The target was the BRCT domain of DNA ligase from Buchnera aphidicola subsp. Baizongia pistaciae.

Target sequence: DNNNTLFRKKIVFSGSFSNFSRSKIIELSKKLGIIVVSSVSKSVDYIIIGKKPGRKLIKAKKFSIPGIYEKEFLNIINVYL

Starting nanobody, numbered sequentially along the chain: EVQLVESGGGLVQPGGSLRLSCAASGRISMILLMAWYRQAPGKGRELVAGIQGSVNIRYADSVKGRFTISRDNAKNTLYLQMNSLRPEDTAVYYCAALVMVPNESPGEWRFFHMYWGQGTLVTVSS

This is the structural model for those sequences.
């Protein structure tokens, strides 16, 4: 029940990442206890934003889901790698 | 404006201890990650320890068993207890935090941004 952590939080990816394939970044996220989902719903905690994000970003904005840009998400991941 | 202010650095002999503090202030809705980084002269900046919430902690291998990171969420303050200090621990220590600020206007979409302090110098020398 830690609101200040990605542990057990649901995230969705939108757009592409410069440094990692989609499958690799999903793999790393899951190893760190992050729940990765493929679609946006009200239960999603954060949207992770890469280059050229699509319709998922529009849905996330509608549901007031906060965003984390690729750079900042990698800062979190790098702390734990 | 969000500000991170470090304190607690100084000159200490090998084997000594120091306690670093970092106070986060300003317009803060949530802090997701807080971490200590350090940068020695002529070297790149490296992670020392990170914490999400109060329990999801990571240490660099070089400081495990000697350093303890902790966080007071009520005060938005991060700590680093440094024991058994060595000359190779000499560096400028930086506080970093991933922060979401409150909305300024209706409909404004919220994002997390990384903020950094100015650094505090730790010198371990005889």
């Amino acid at each position: 029940d830690n609101n200040n952590t990605l542990f057990r939080k649901k995230i969705v990816f939108s757009g592409s990442f410069s440094n990692f394939s989609r499958s690799k970044i999903i793999e790393l996220s899951k190893k760190l206890g992050i729940i990765v989902v493929s679609s946006v719903s009200k239960s999603v905690d954060y949207i992770i934003i890469g280059k050229k994000p699509g319709r998922k970003l529009i849905k996330a904005k509608k549901f007031s889901i906060p965003g984390i840009y690729e750079k900042e998400f990698l800062n979190i991941i790098n702390v734990y790698l | 404006e969000v500000q991170l202010v470090e304190s607690g650095g100084g000159l200490v002999q090998p084997g000594g201890s120091l306690r670093l503090s970092c106070a986060a202030s300003g317009r803060i809705s949530m802090i997701l990650l807080m971490a200590w980084y350090r940068q020695a002269p002529g070297k790149g900046r490296e992670l020392v320890a990170g914490i999400q919430g109060s329990v999801n902690i990571r240490y660099a291998d070089s400081v495990k068993g000697r350093f303890t990171i902790s966080r007071d969420n009520a005060k938005n303050t991060l700590y680093l207890q440094m024991n058994s200090l060595r000359p190779e621990d000499t560096a400028v220590y930086y506080c970093a935090a991933l922060v979401m600020v409150p909305n300024e206007s209706p409909g404004e979409w919220r994002f997390f941004h990384m903020y950094w302090g100015q650094g505090t110098l730790v010198t371990v020398s005889s």

All structures, and every judgment of whether a substitution strengthened, weakened or preserved binding, were computed rather than measured.

## Mutant 1

The modelled interface improved with p.Met100Leu in CDR3, which was carried forward. Both side chains lay against target Pro66, and binder Arg58 gained a hydrogen bond to the backbone of target Val79. Branched leucine may fit the proline ring better than flexible methionine.

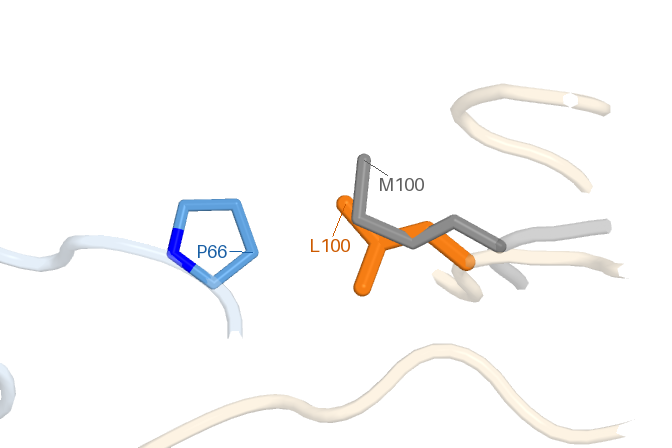
The p.Met100Leu site, with the old side chain in gray, the new one in orange and target Pro66 in blue. These views use one predicted model apiece and draw its polar contacts as dashes; the discussion ignores those that don't recur across predictions.

## Mutant 2

The CDR3 substitution p.Arg110Gly was computed to be unfavorable. The backbone hydrogen bond to target Gly67 survived, but neighboring binder Trp109 lost its bond to the backbone of target Ile65. Glycine may have loosened this stretch of the loop.

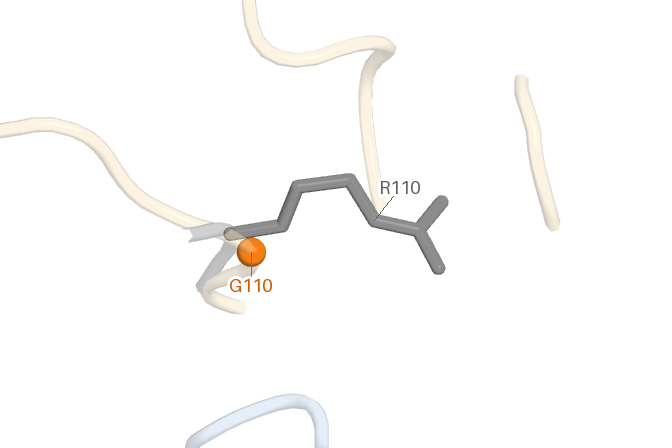
The p.Arg110Gly site, with no target residue near enough to be drawn.

## Mutant 3

With p.Leu32Ile/p.Phe112Met, in CDR1 and CDR3, the modelled interface deteriorated sharply. Binder residue 32 still touched target Thr5, and residue 112 kept its contacts with target Tyr46, Gly67 and Ile68. However, the binder shifted, losing Asn56 packing against target Tyr80 and the Arg58 hydrogen bond to target Val79. Neither substitution was tested alone.

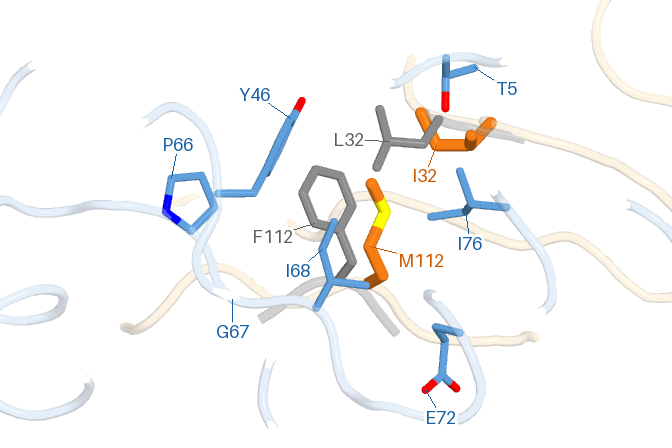
The p.Leu32Ile/p.Phe112Met sites, with target residues including Thr5, Tyr46, Gly67 and Ile68.

## Mutant 4

In CDR3, p.Leu98Phe was computed to be highly unfavorable. Phenylalanine kept leucine's contacts with the target helix at Glu72 and Ile76 and also reached target Ile68. Despite the added contact, the rigid ring may have been too bulky for this space.

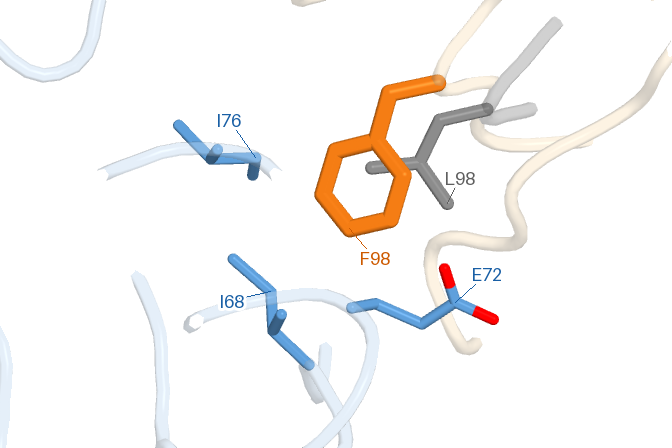
The p.Leu98Phe site beside target Ile68, Glu72 and Ile76.

## Mutant 5

The CDR2 substitution p.Asn56His left the modelled interface essentially unchanged and was not retained. Asparagine had packed against and hydrogen-bonded to target Tyr80, whereas histidine made both kinds of contact with target Asn3 and Asn4. The exchange appeared to be roughly even.

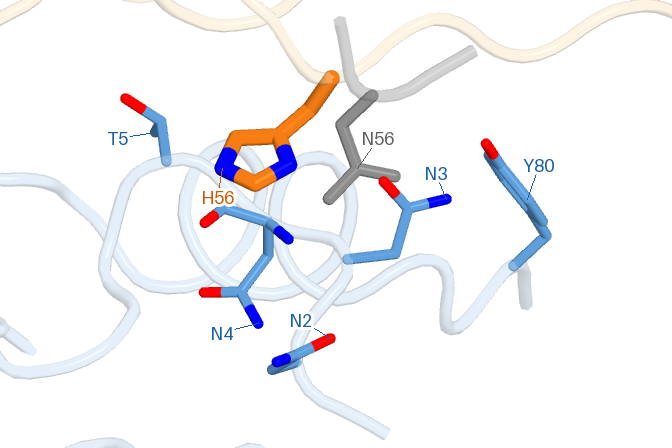
The p.Asn56His site, with target residues including Asn3, Asn4 and Tyr80.

## Mutant 6

The CDR3 substitution p.Met114Leu was computed to be favorable and joined Leu100 in the best design so far. Methionine had only grazed target Glu72 and Asn75, while leucine settled against Glu72, plausibly along the nonpolar part of that side chain.

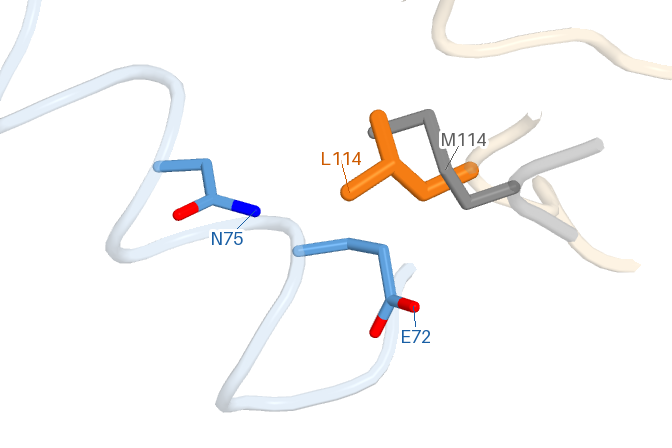
The p.Met114Leu site beside target Glu72 and Asn75.

## Mutant 7

The modelled interface deteriorated with p.Ile51Phe in CDR2. The position lost its backbone hydrogen bond to target Tyr80, and the ring merely brushed target Ile76. Binder Gln52 also lost its bonds to target Leu6 and Tyr80, suggesting that the larger residue displaced the loop.

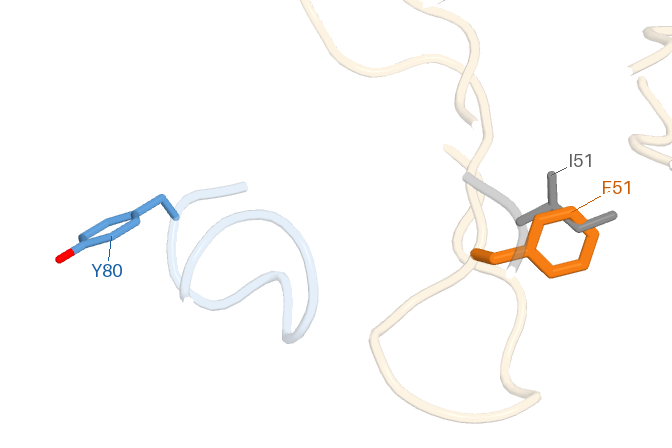
The p.Ile51Phe site beside target Tyr80.

## Mutant 8

The CDR3 pair p.Trp109Ala/p.Leu114Tyr was computed to be strongly unfavorable. Tryptophan had covered target Ile49, Leu57, Lys61 and Gly67 and hydrogen-bonded to the Ile65 backbone; alanine reached only Lys61. Binder Tyr114 stayed against target Glu72 and added a hydrogen bond to Asn75. Removing the indole ring probably contributed, although this mutant did not separate the two effects.

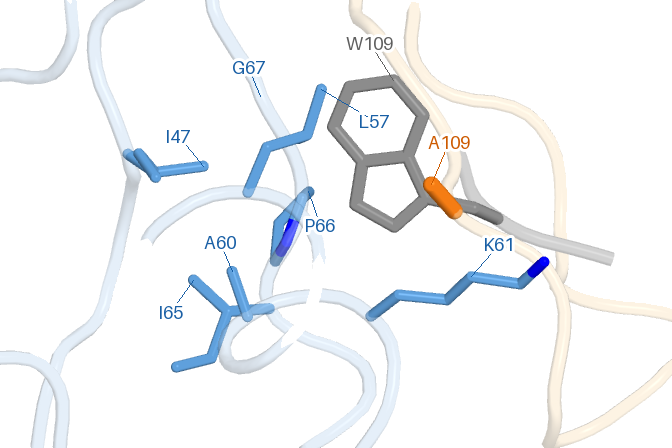
The p.Trp109Ala site, with target residues including Leu57, Lys61, Ile65 and Gly67.

## Mutant 9

After p.Arg58Phe in CDR2, the modelled interface deteriorated markedly. Arginine had rested on target Val79 and Tyr80 and hydrogen-bonded to the backbone of Val79 and Leu81. Phenylalanine, whose side chain cannot donate such bonds, made only glancing contact with target Asn78. This end of the target seemed to suit a long, polar donor.

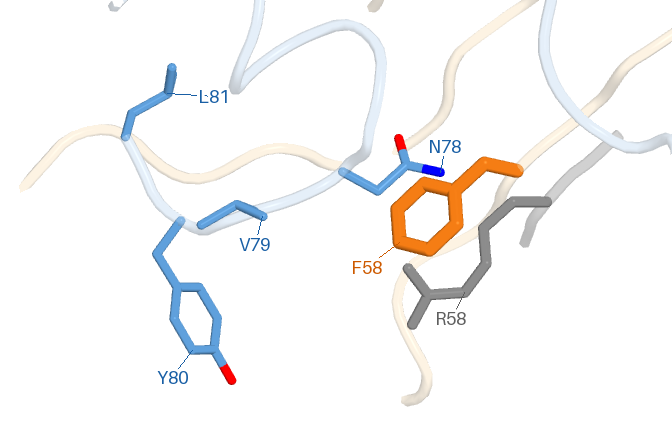
The p.Arg58Phe site beside target Asn78, Val79, Tyr80 and Leu81.

## Mutant 10

In CDR3, p.Phe111Leu was computed to be unfavorable. Leucine preserved the contacts with target Gly67 and Tyr69, but hydrogen bonds from binder Ser54 to target Asp1 and from binder Arg58 to target Val79 disappeared. A flat phenyl ring may cover this target strand better.

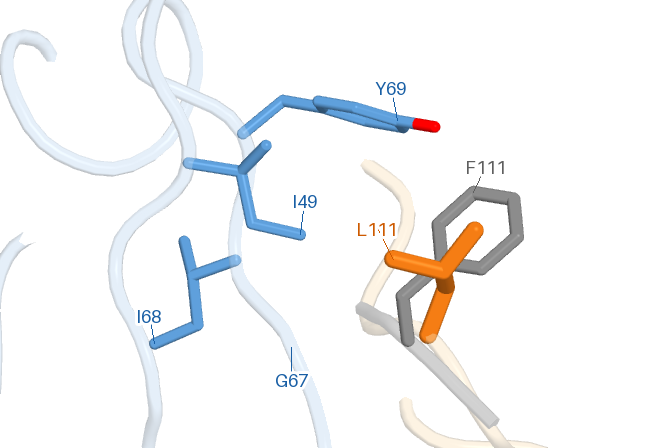
The p.Phe111Leu site beside target Ile49, Gly67, Ile68 and Tyr69.

## Mutant 11

The modelled interface deteriorated with p.Arg58Met/p.Phe111His, in CDR2 and CDR3. Methionine touched target Asn78 but reproduced none of arginine's packing or hydrogen bonding along target Val79 to Leu81. Histidine stayed against target Gly67 and Tyr69. The result was consistent with a need for Arg58, though histidine may also have contributed.

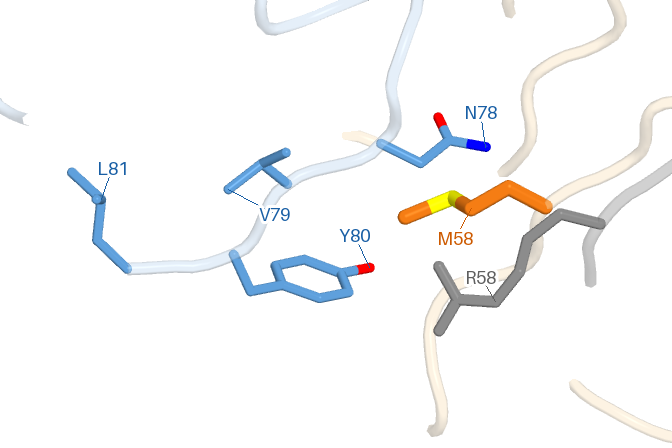
The p.Arg58Met site beside target Asn78, Val79, Tyr80 and Leu81.

## Mutant 12

The single CDR3 substitution p.Trp109Glu was computed to be highly unfavorable. Of tryptophan's target partners only Lys61 remained, and binder Arg58 lost its hydrogen bonds to target Val79 and Leu81. Even with a lysine nearby, a smaller, charged side chain was probably a poor match for the hydrophobic patch around target Ile49 and Leu57.

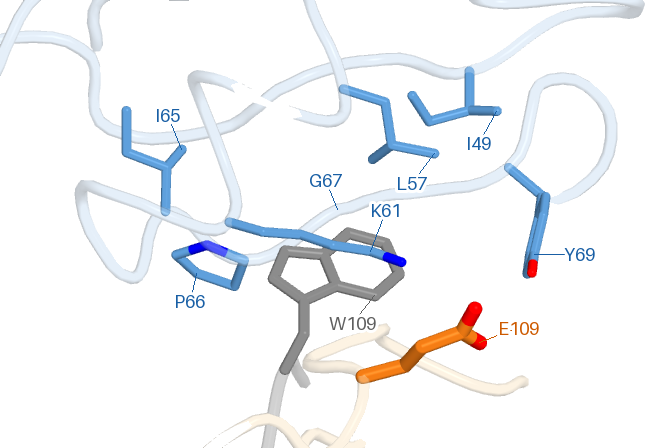
The p.Trp109Glu site, with target residues including Ile49, Leu57, Lys61 and Ile65.

## Mutant 13

With p.Gly50Ile/p.Phe111Thr, in CDR2 and CDR3, the modelled interface deteriorated. Isoleucine packed against target Val79, which glycine had scarcely reached, but binder Leu33 and framework Leu47 both lost contact with that valine. Threonine still met target Gly67 and Tyr69. Crowding around the valine, loss of the aromatic ring, or both could have been responsible.

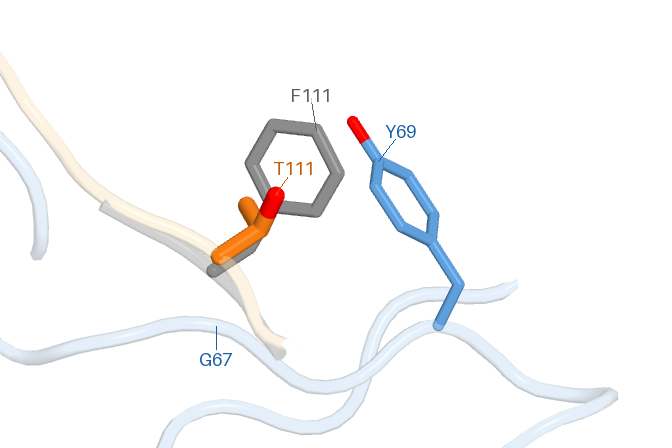
The p.Phe111Thr site beside target Gly67 and Tyr69.

## Mutant 14

With p.Gln52Leu/p.Asn103Ala, in CDR2 and CDR3, the modelled interface improved, and both substitutions entered the best design so far. Glutamine had touched target Thr5 and Tyr80 and hydrogen-bonded to the Leu6 backbone. Leucine gave up that bond but nestled among target Asn4, Leu6, Leu32 and Tyr80, keeping its own backbone bond to Tyr80. Binder residue 103 had no stable target contact before or after. Better hydrophobic packing at position 52 was a plausible explanation, but neither substitution was isolated.

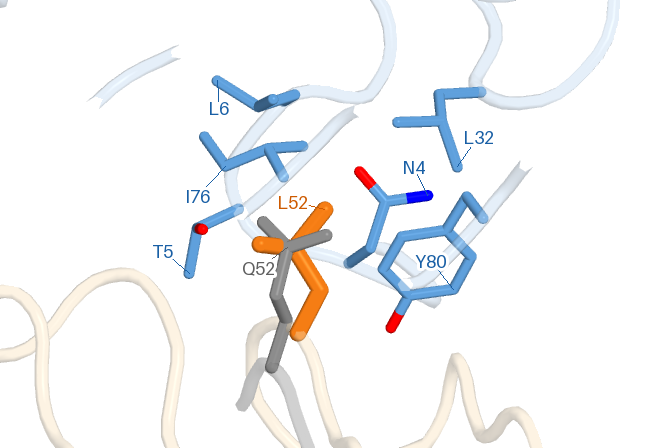
The p.Gln52Leu site, with target residues including Asn4, Leu6, Leu32 and Tyr80.

## Mutant 15

The CDR2 pair p.Leu52Arg/p.Val55Gly was computed to be strongly unfavorable. Arginine lay against target Thr5 and Tyr80 but lost the contacts with target Asn4, Leu6 and Leu32 and the backbone bond to Tyr80. Glycine gave up valine's contact with target Asn3. A charge beside the target's leucines and a more flexible loop may both have been costly.

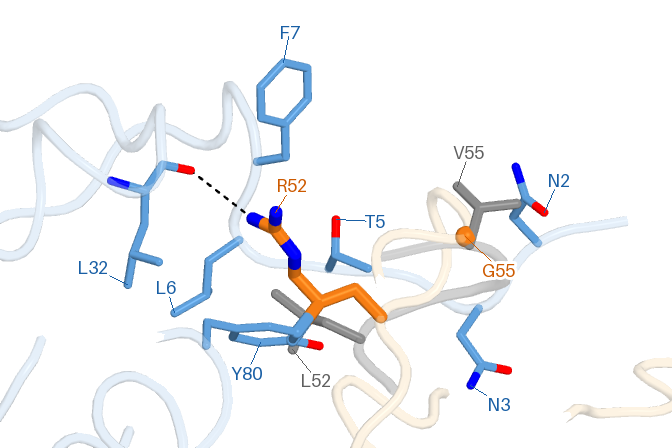
The p.Leu52Arg/p.Val55Gly sites, with target residues including Asn3, Thr5, Leu6, Leu32 and Tyr80.

## Mutant 16

The modelled interface deteriorated with p.Leu100Phe in CDR3. Phenylalanine touched target Pro66, as leucine and methionine had, so the contacts alone did not explain the result. Leucine's compact shape may have fitted best.

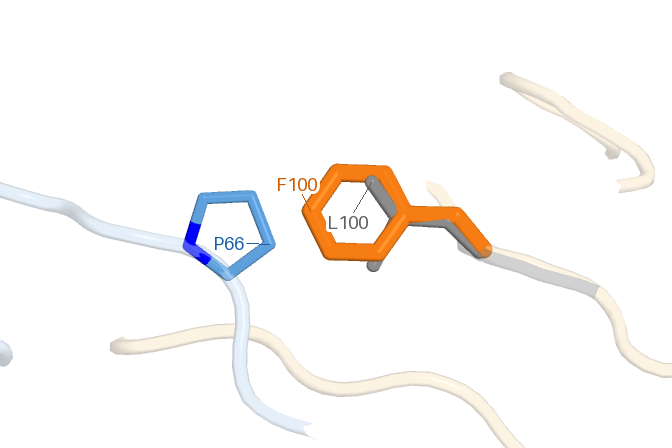
The p.Leu100Phe site beside target Pro66.

## Mutant 17

The combination p.Ile51Tyr/p.Phe112Lys, in CDR2 and CDR3, was computed to be highly unfavorable. The binder could not be placed reliably, so the new contacts were unknown. Isoleucine had only skimmed target Tyr80, whereas phenylalanine had packed against target Tyr46 and Ile68 and shared a backbone bond with Gly67. A charge on that nonpolar surface, or added bulk at binder position 51, may have disrupted the fit.

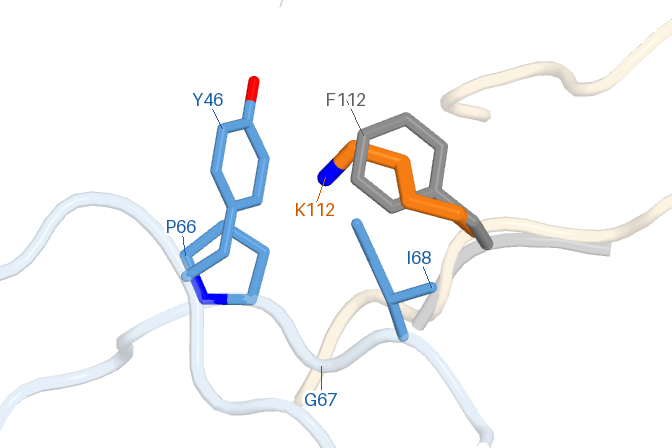
The p.Phe112Lys site beside target Tyr46, Pro66, Gly67 and Ile68.

## Mutant 18

The CDR3 substitution p.Arg110Tyr was computed to be unfavorable. Tyrosine kept the backbone bond with target Gly67 and added packing against Pro66, but binder Trp109 lost contact with target Tyr69. As with glycine, replacing this arginine may have disturbed the adjacent tryptophan.

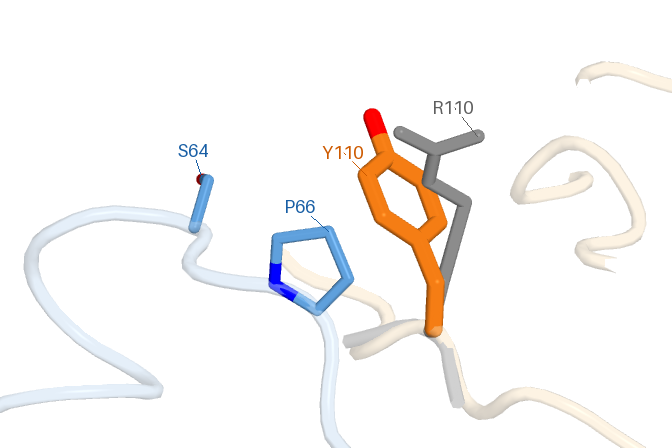
The p.Arg110Tyr site beside target Ser64 and Pro66.

## Overall design and target preferences

The best design overall was mutant 14, which carried p.Gln52Leu/p.Met100Leu/p.Asn103Ala/p.Met114Leu relative to the start. Its interface was predicted with confidence and was computed to be far more favorable than the starting one.

Final sequence: EVQLVESGGGLVQPGGSLRLSCAASGRISMILLMAWYRQAPGKGRELVAGILGSVNIRYADSVKGRFTISRDNAKNTLYLQMNSLRPEDTAVYYCAALVLVPAESPGEWRFFHLYWGQGTLVTVSS

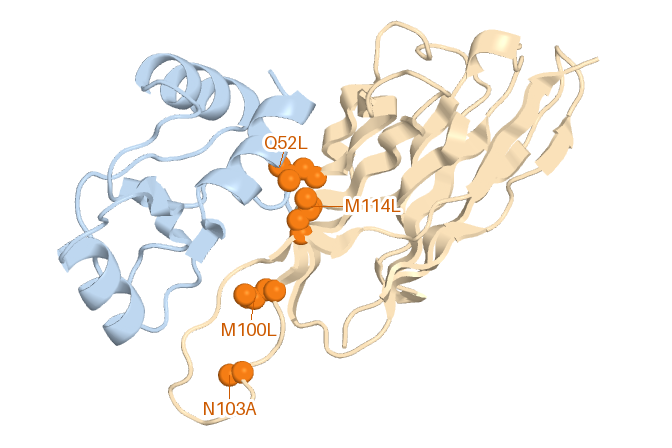
The whole final complex, with the target in pale blue, the binder in pale orange and the side chains that differ from the start as orange spheres.

The predictions favored a CDR3 that paired its backbone with target Gly67 and presented aromatic side chains around it: Trp109 toward target Ile49 and Leu57, Phe111 toward target Tyr69 and, on evidence from double mutants only, Phe112 toward target Tyr46 and Ile68. Arginine was preferred at binder position 110, and leucine at 98, 100 and 114, although Leu114 had no steady contact in the final model.

In CDR2, the predictions favored Arg58 as a hydrogen-bond donor to the target's C-terminal backbone and, less certainly, a hydrophobic Leu52 among target Leu6, Leu32 and Tyr80. Binder position 56 accepted asparagine or histidine. The predictions argued against aromatic rings at binder positions 51, 58, 98, 100 and 110, glycine at 110 and glutamate at 109. Paired substitutions also suggested avoiding a small residue at 109 and positive charge at 52 or 112.